# A minibinder against a bacterial DUF3718 protein

The target is a bacterial protein containing a DUF3718 domain. Its binding site combines a helical surface with a short strand and the loops on either side of it.

Target sequence: MRLVPTLLCTAALSAAVVMSPVVEADQQLAASMCDYVAANDRNRLRKVLSDYRLRLRNIYDGVLCNGEPLIRHAFKSNAPDVGEFIVRQLPGSQVVDSGDIAWAESNGFADSPLLAALKDRAGSTD

Starting binder, 63 residues: DEEFAEIVRLALAYAERHGITQQLVAMRDGDYYFIYMRGADGSARRFRFKKSRAKELKELLAQ

Co-folded model of the target and the binder:
Amino acid sequence: MRLVPTLLCTAALSAAVVMSPVVEADQQLAASMCDYVAANDRNRLRKVLSDYRLRLRNIYDGVLCNGEPLIRHAFKSNAPDVGEFIVRQLPGSQVVDSGDIAWAESNGFADSPLLAALKDRAGSTD
Amino acid sequence: DEEFAEIVRLALAYAERHGITQQLVAMRDGDYYFIYMRGADGSARRFRFKKSRAKELKELLAQ
Repeated sequence: MRLVPTLLCTAALSAAVVMSPVVEADQQLAASMCDYVAANDRNRLRKVLSDYRLRLRNIYDGVLCNGEPLIRHAFKSNAPDVGEFIVRQLPGSQVVDSGDIAWAESNGFADSPLLAALKDRAGSTD
Repeated sequence: DEEFAEIVRLALAYAERHGITQQLVAMRDGDYYFIYMRGADGSARRFRFKKSRAKELKELLAQ
């Protein structure tokens, strides 16, 4: 599509924020991830990450849902299936550094299977 | 990052003041901060600023 890129000159960048499908797709993607986590929808989350070729470990620290990391959003939404999927995508060191285990214990999630998955990921090198 | 955390706090306060509280999504990617807000009535606000313009973003979120 050689002719189309040349018609998307720099003058349109600022004015095209509303018109640019790529920018709106990025916004809708981030909102969709937060919604899929809240809905405990592991399959839709997996699919959207695959479709956009995203690795959760690369974006996890840069995405917040109502001010919370994705795993904390999963706890608050009672969404252990999607939460376990997210946990499995992260290095154990990232789980340790996140403070999510201590947060979950302090916020009333001690009985959650998601907390067990976090502890397993963080310390299961044994 | 401390700057991103401050922007998120300001965005949450902005959402409360403007009644756009169904969902707030904050993202940092490359050189940009991105804030998306959605209200229950279908209202939405979007902010995408270079990190070099973080002061301007914070000023907007303070309104």

At the outset, the binder's strand 1 pairs with the target's backbone at G62, L64 and N66. Binder helix 1 rests against target L64, while side chains from the binder's sheet meet the target helix that includes Q27 and D35. Nothing here has been tested at the bench: all structures and changes in binding are computed. Each step starts from the best design so far and is compared with it.

## The paired strand and the sheet behind it

Step 1 combines T21N and L24V. Binder T21 sits in a loop with no lasting target contact, and L24, in strand 1, hydrogen-bonds through its backbone to target N66. Predicted affinity rises sharply, and both edits are carried forward. N21 still has no stable contact and V24 keeps the backbone bonds, but binder L12 now packs against N66. Valine may help by favoring a strand shape, or asparagine by easing the turn, though their contributions cannot be separated.

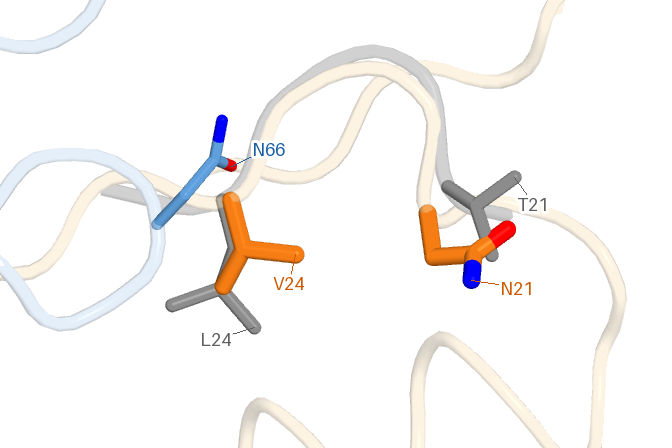
L24V and T21N with target N66; in the close-ups, old side chains are gray, new ones orange and target residues blue. Throughout, dashed lines are the polar contacts of just the one model drawn; some don't hold up in repeat predictions, and the text doesn't count them.

Step 2 is R48K, in binder strand 3, where the arginine only grazes target V23. This variant is expected to bind about as well as before, and it is not kept. The lysine packs against V23, but exchanging one long, positive side chain for another at the rim probably changes little.

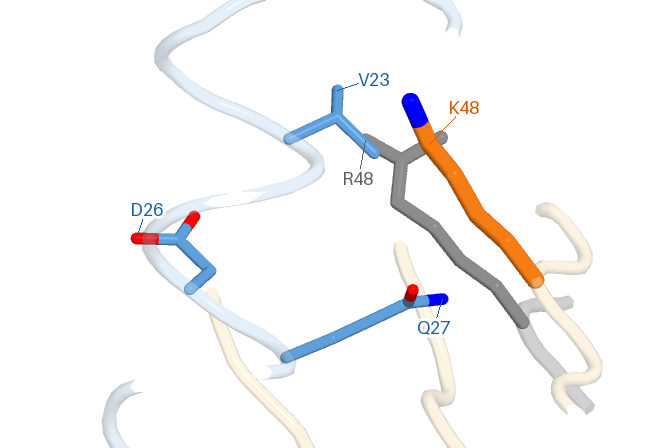
R48K with target V23, D26 and Q27.

Step 3 pairs M27H with R48H. Binder M27, in strand 1, lies against target L29, A30 and V63, while R48 brushes V23. Judged against the best design so far, modelled binding is much weaker, and the pair is dropped. The binder shifts: H27 touches A30 and V63 but not L29, and binder F4 leaves target G62. H48 remains marginal. A rigid, polar ring may be a poor substitute for methionine in this hydrophobic patch, although R48H could share the blame.

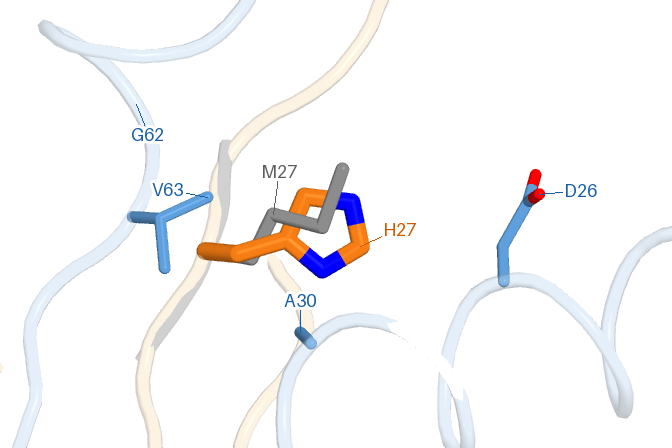
M27H with target D26, A30, G62 and V63, the old binder overlaid on the new pose.

## Helix 1 and the middle of strand 1

Step 4 makes V8I in binder helix 1, where valine packs against target L64. The predicted change in binding is a large decrease, so valine stays. Isoleucine also reaches L64, and the contacts do not account for the loss. There may be little spare room between the helix and the target strand.

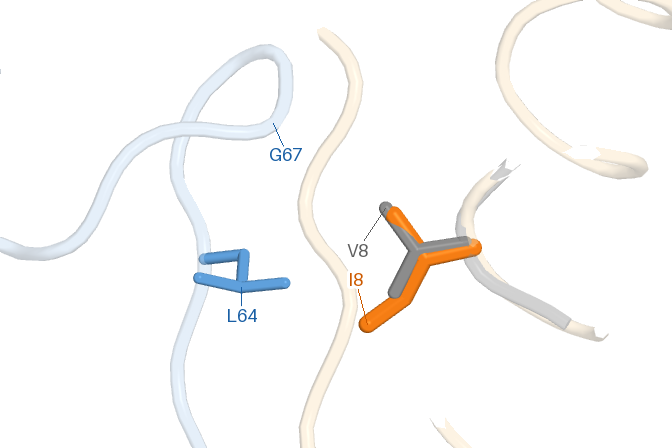
V8I with target L64 and G67.

Step 5 introduces F4Y and V25Y together. Binder F4, in helix 1, covers target G62 and L64, and V25, in strand 1, faces A30 and C34 on the target helix. The computed verdict is a heavy loss, and the pair is discarded. No reliable bound arrangement emerges, so there are no new contacts to read, and this step alone cannot show which tyrosine is responsible.

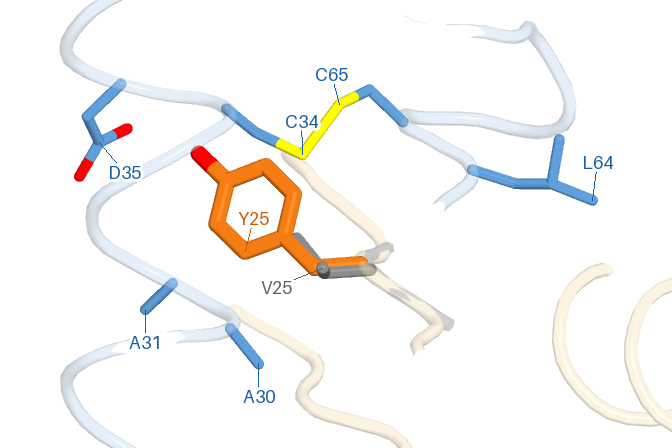
V25Y with target A30, A31, C34, D35, L64 and C65, the variant overlaid on the earlier pose.

Step 6 tries V25Y alone, again replacing the valine that touches target A30 and C34. In this binder, the edit greatly reduces predicted binding and is not retained. The model again cannot place the binder with confidence. V25Y is therefore enough to cause a loss like that of step 5, probably because the ring cannot fit where the binder strand runs so close to the target helix.

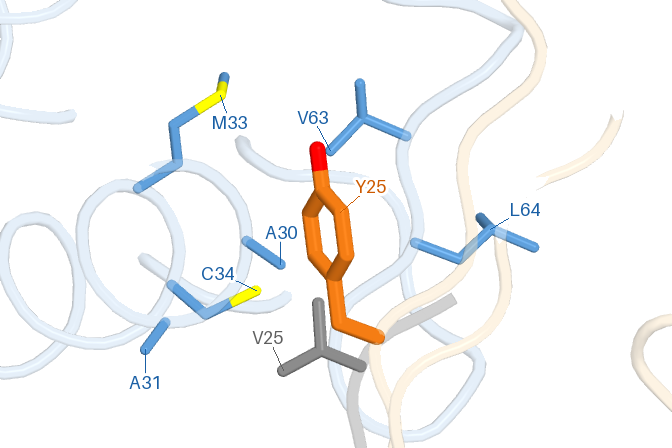
V25Y with target A30, A31, M33, C34, V63 and L64.

Step 7 is Q23S, in binder strand 1, where glutamine hydrogen-bonds to target D35. The variant's computed affinity falls steeply, and glutamine stays. Serine makes only a glancing contact with target N66. Although it can also donate a hydrogen bond, it is probably too short to reach D35.

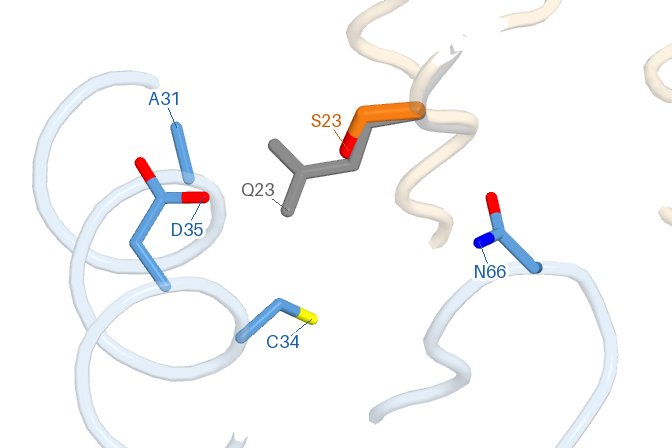
Q23S with target A31, C34, D35 and N66.

Step 8 makes A26W. Binder A26 pairs with target L64, backbone to backbone. This variant is predicted to bind far worse and is set aside. It has no dependable pose on the target. Tryptophan has the same backbone groups as alanine, so the likely trouble is its bulk, which could crowd L64 and keep the strands apart.

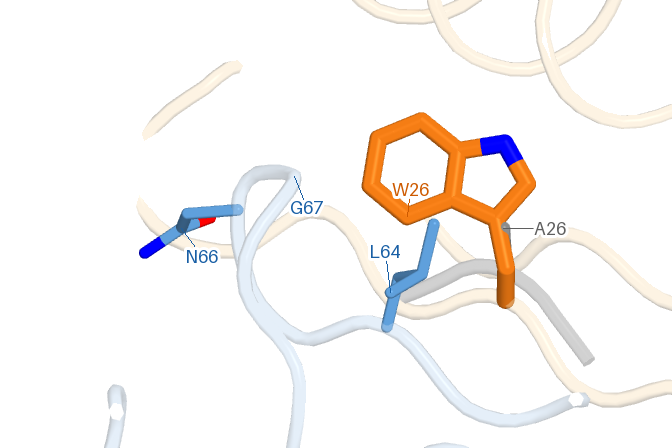
A26W with target L64, N66 and G67, the variant overlaid on the earlier pose.

Step 9 is V8R, at the binder valine that rests on target L64. Relative to the best design so far, expected binding is greatly diminished, and the edit is dropped. Arginine lies against target D61 and hydrogen-bonds to its backbone, and the whole binder shifts. Binder L12 moves from target N66 to L64, Q22 pairs with N66, and Q23 trades its bond to D35 for contact with C34. Binder F4 also loses L64. Together with V8I, this suggests that position 8 has little tolerance for anything larger than valine.

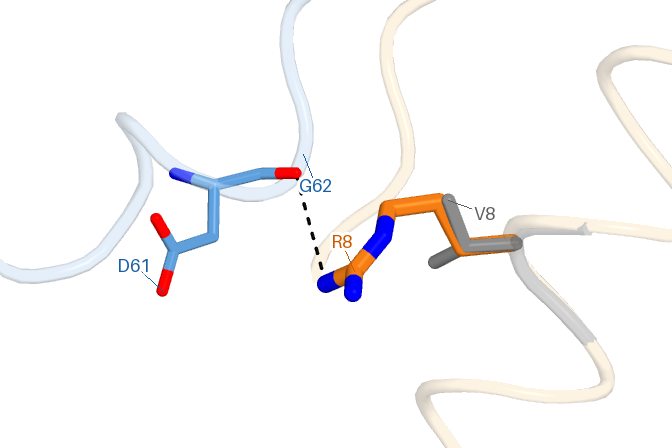
V8R with target D61 and G62, the old binder overlaid on the new pose.

## The polar rim

Step 10 makes R38I in binder strand 2, where arginine forms a salt bridge with target D35. The modelled effect is a large drop in binding, so arginine stays. The variant cannot be placed reliably. Isoleucine has neither the charge nor the reach for this bridge, and the result, like that of Q23S, suggests that D35 needs its polar partners.

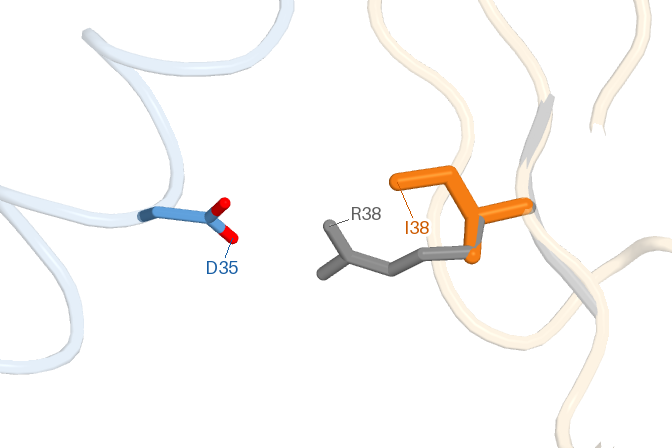
R38I with target D35, the variant overlaid on the earlier pose.

Step 11 is D29H, in binder strand 1, where aspartate lightly touches target L54. The prediction is a clear gain, and the edit joins the best design so far. Histidine makes faint contacts with target D26, L54 and I59, and the backbone of binder F47 gains a hydrogen bond to target Q27. Removing a negative charge near both an acidic residue and hydrophobic side chains may matter more than those faint contacts.

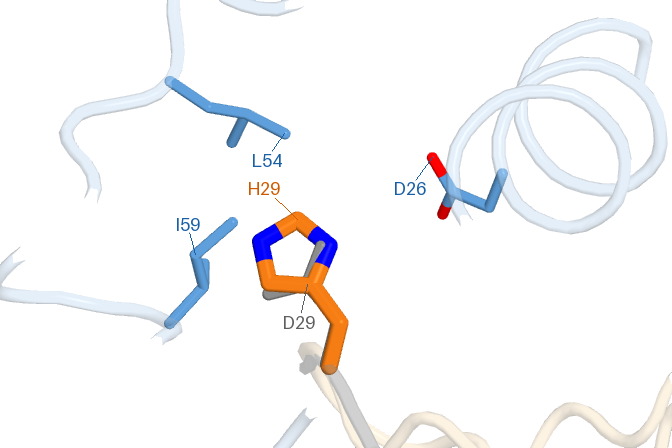
D29H with target D26, L54 and I59, the old binder overlaid on the new pose.

Step 12 tries F34Y in binder strand 2, where phenylalanine lies against target D26 and Q27. In this binder, the edit leaves predicted binding essentially unchanged and is not adopted. Tyrosine preserves the packing and adds a hydrogen bond to D26. At the rim, such a bond may merely replace one that water already supplies.

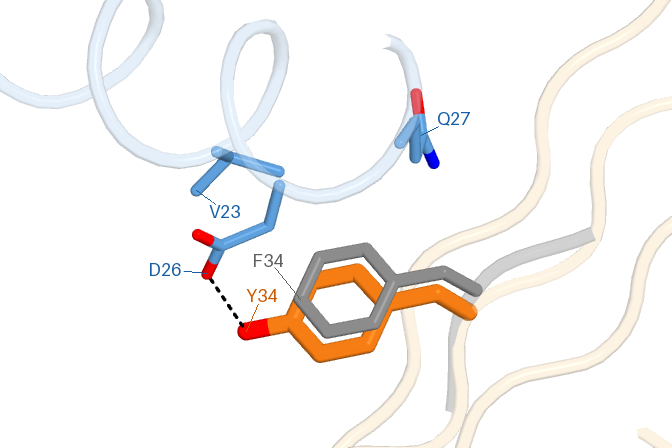
F34Y with target V23, D26 and Q27.

Step 13 makes R46L in binder strand 3, where arginine packs against target Q27. Modelled affinity is roughly maintained, and the best design so far keeps R46. Leucine also packs against Q27, although binder V25 loses contact with target A31 and F47 loses its bond to Q27. The arginine's charge appears dispensable, and so does the F47 bond in this setting.

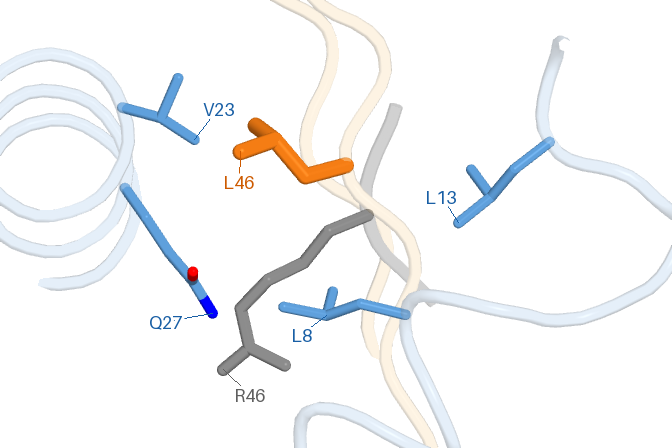
R46L with target L8, L13, V23 and Q27.

## Packing on both sides of the paired strands

Step 14 is V25A. Binder V25 now touches target A30, A31 and C34. The variant is expected to bind plainly better, and the edit is carried forward. Alanine keeps these contacts, while binder M27 moves off A30 to pack against target L29, M33 and I59. The smaller side chain probably lets the strand settle and the methionine reach deeper. A tight space here also fits the result for V25Y.

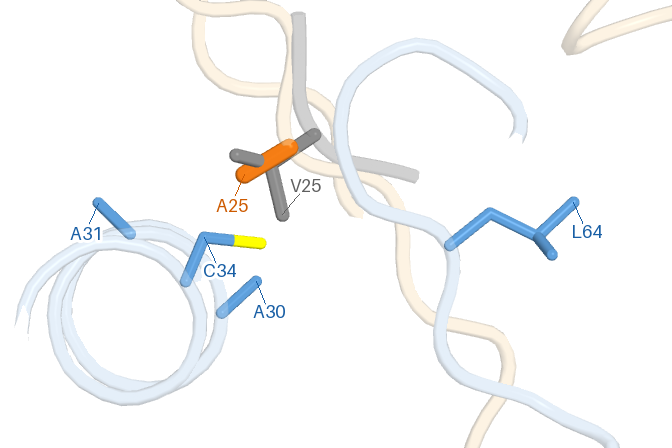
V25A with target A30, A31, C34 and L64.

Step 15 makes A26Y, at the binder alanine whose backbone pairs with target L64. Against the best design so far, computed binding is weaker, so alanine stays. Tyrosine keeps the pairing and adds packing against L64, but binder A25 loses target C34 and M27 loses M33. The ring seems to disturb the fit on the strand's other face. The penalty is milder than for tryptophan, although the surrounding design has also changed since then.

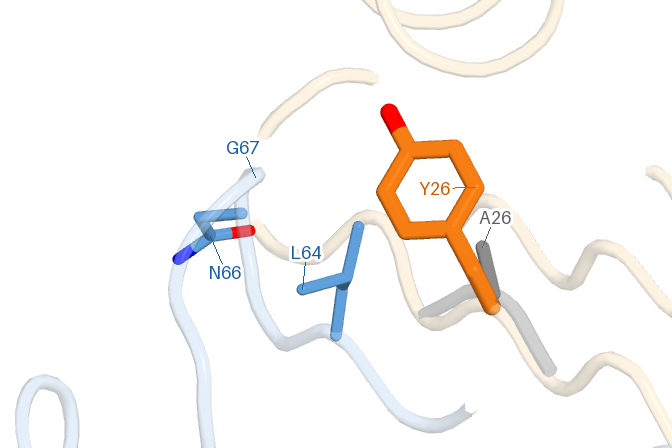
A26Y with target L64, N66 and G67, the old binder overlaid on the new pose.

Step 16 tries F4Y alone, changing the binder ring that covers target G62 and L64. The predicted change in binding is negligible, and F4 remains. Tyrosine keeps the packing and adds a hydrogen bond to the backbone of G62. As with F34Y, the ring appears to matter more than the hydroxyl. This further points to V25Y as the cause of the loss in step 5.

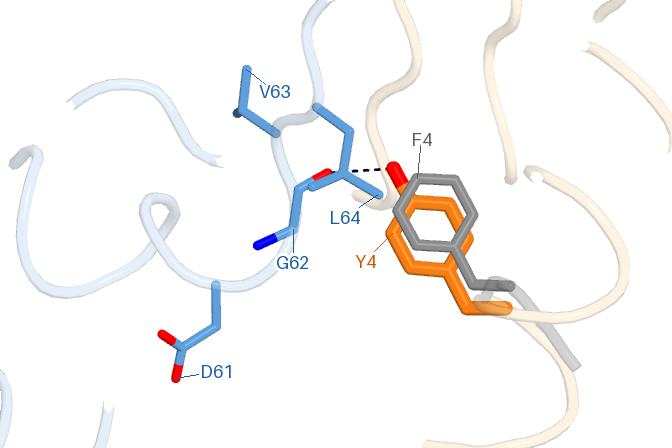
F4Y with target D61, G62, V63 and L64.

Step 17 combines Q23F and M27S. Binder Q23 hydrogen-bonds to target D35, and M27 sits among L29, M33, I59 and V63. The modelled result is a severe loss, and neither edit is kept. F23 packs against target N66, while S27 only skims A30, G62 and V63. As the binder shifts, V24 picks up target A31 and Y36 picks up Q28 and A30, but V24 loses a bond to N66 and A25 loses A31 and C34. Giving up the D35 bond and emptying the hydrophobic patch could each contribute.

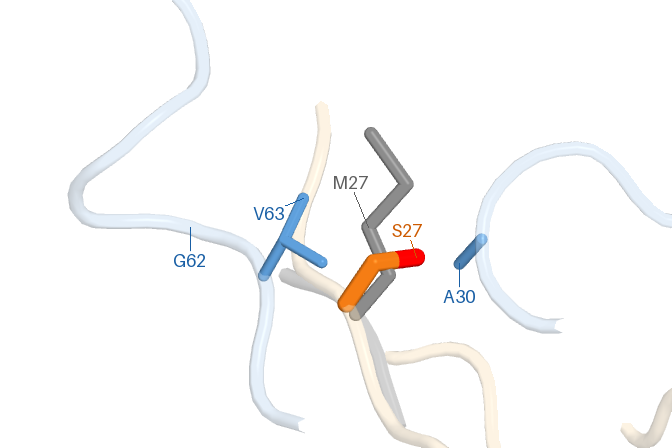
M27S with target A30, G62 and V63, the old binder overlaid on the new pose.

## What the target wants from a binder

The best design overall comes from step 14 and carries T21N, L24V, V25A and D29H. It is predicted to bind far better than the starting binder, with a confidently modelled interface in which H29 now packs against target L54.

Final sequence: DEEFAEIVRLALAYAERHGINQQVAAMRHGDYYFIYMRGADGSARRFRFKKSRAKELKELLAQ

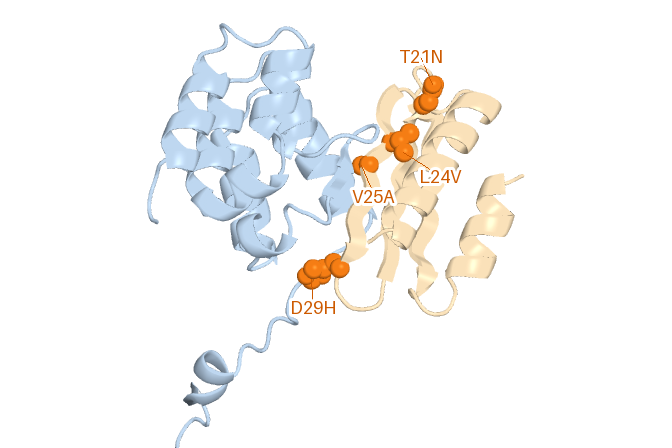
The final complex, with the target pale blue, the binder pale orange and the side chains that differ from the start as orange spheres.

The predictions favor a closely fitted strand, with binder positions 24, 26 and 28 pairing with target N66, L64 and G62. Alanine is the best residue tried at both 25 and 26, and large rings should be avoided there. Binder M27 supplies a flexible, hydrophobic side chain for target L29, M33, I59 and V63, though its replacements were tried only alongside other edits. Over target L64, the preference is for valine at binder position 8 and a ring at 4.

On the polar side, the predictions favor long partners for target D35: a hydrogen-bond donor at binder position 23 and a positive charge at 38. Histidine does better than aspartate at 29. Binder positions 34, 46 and 48 tolerate F34Y, R46L and R48K without a clear gain. Extra hydrogen bonds at the rim bring little predicted benefit, and new contacts that disturb the strand's fit are best avoided.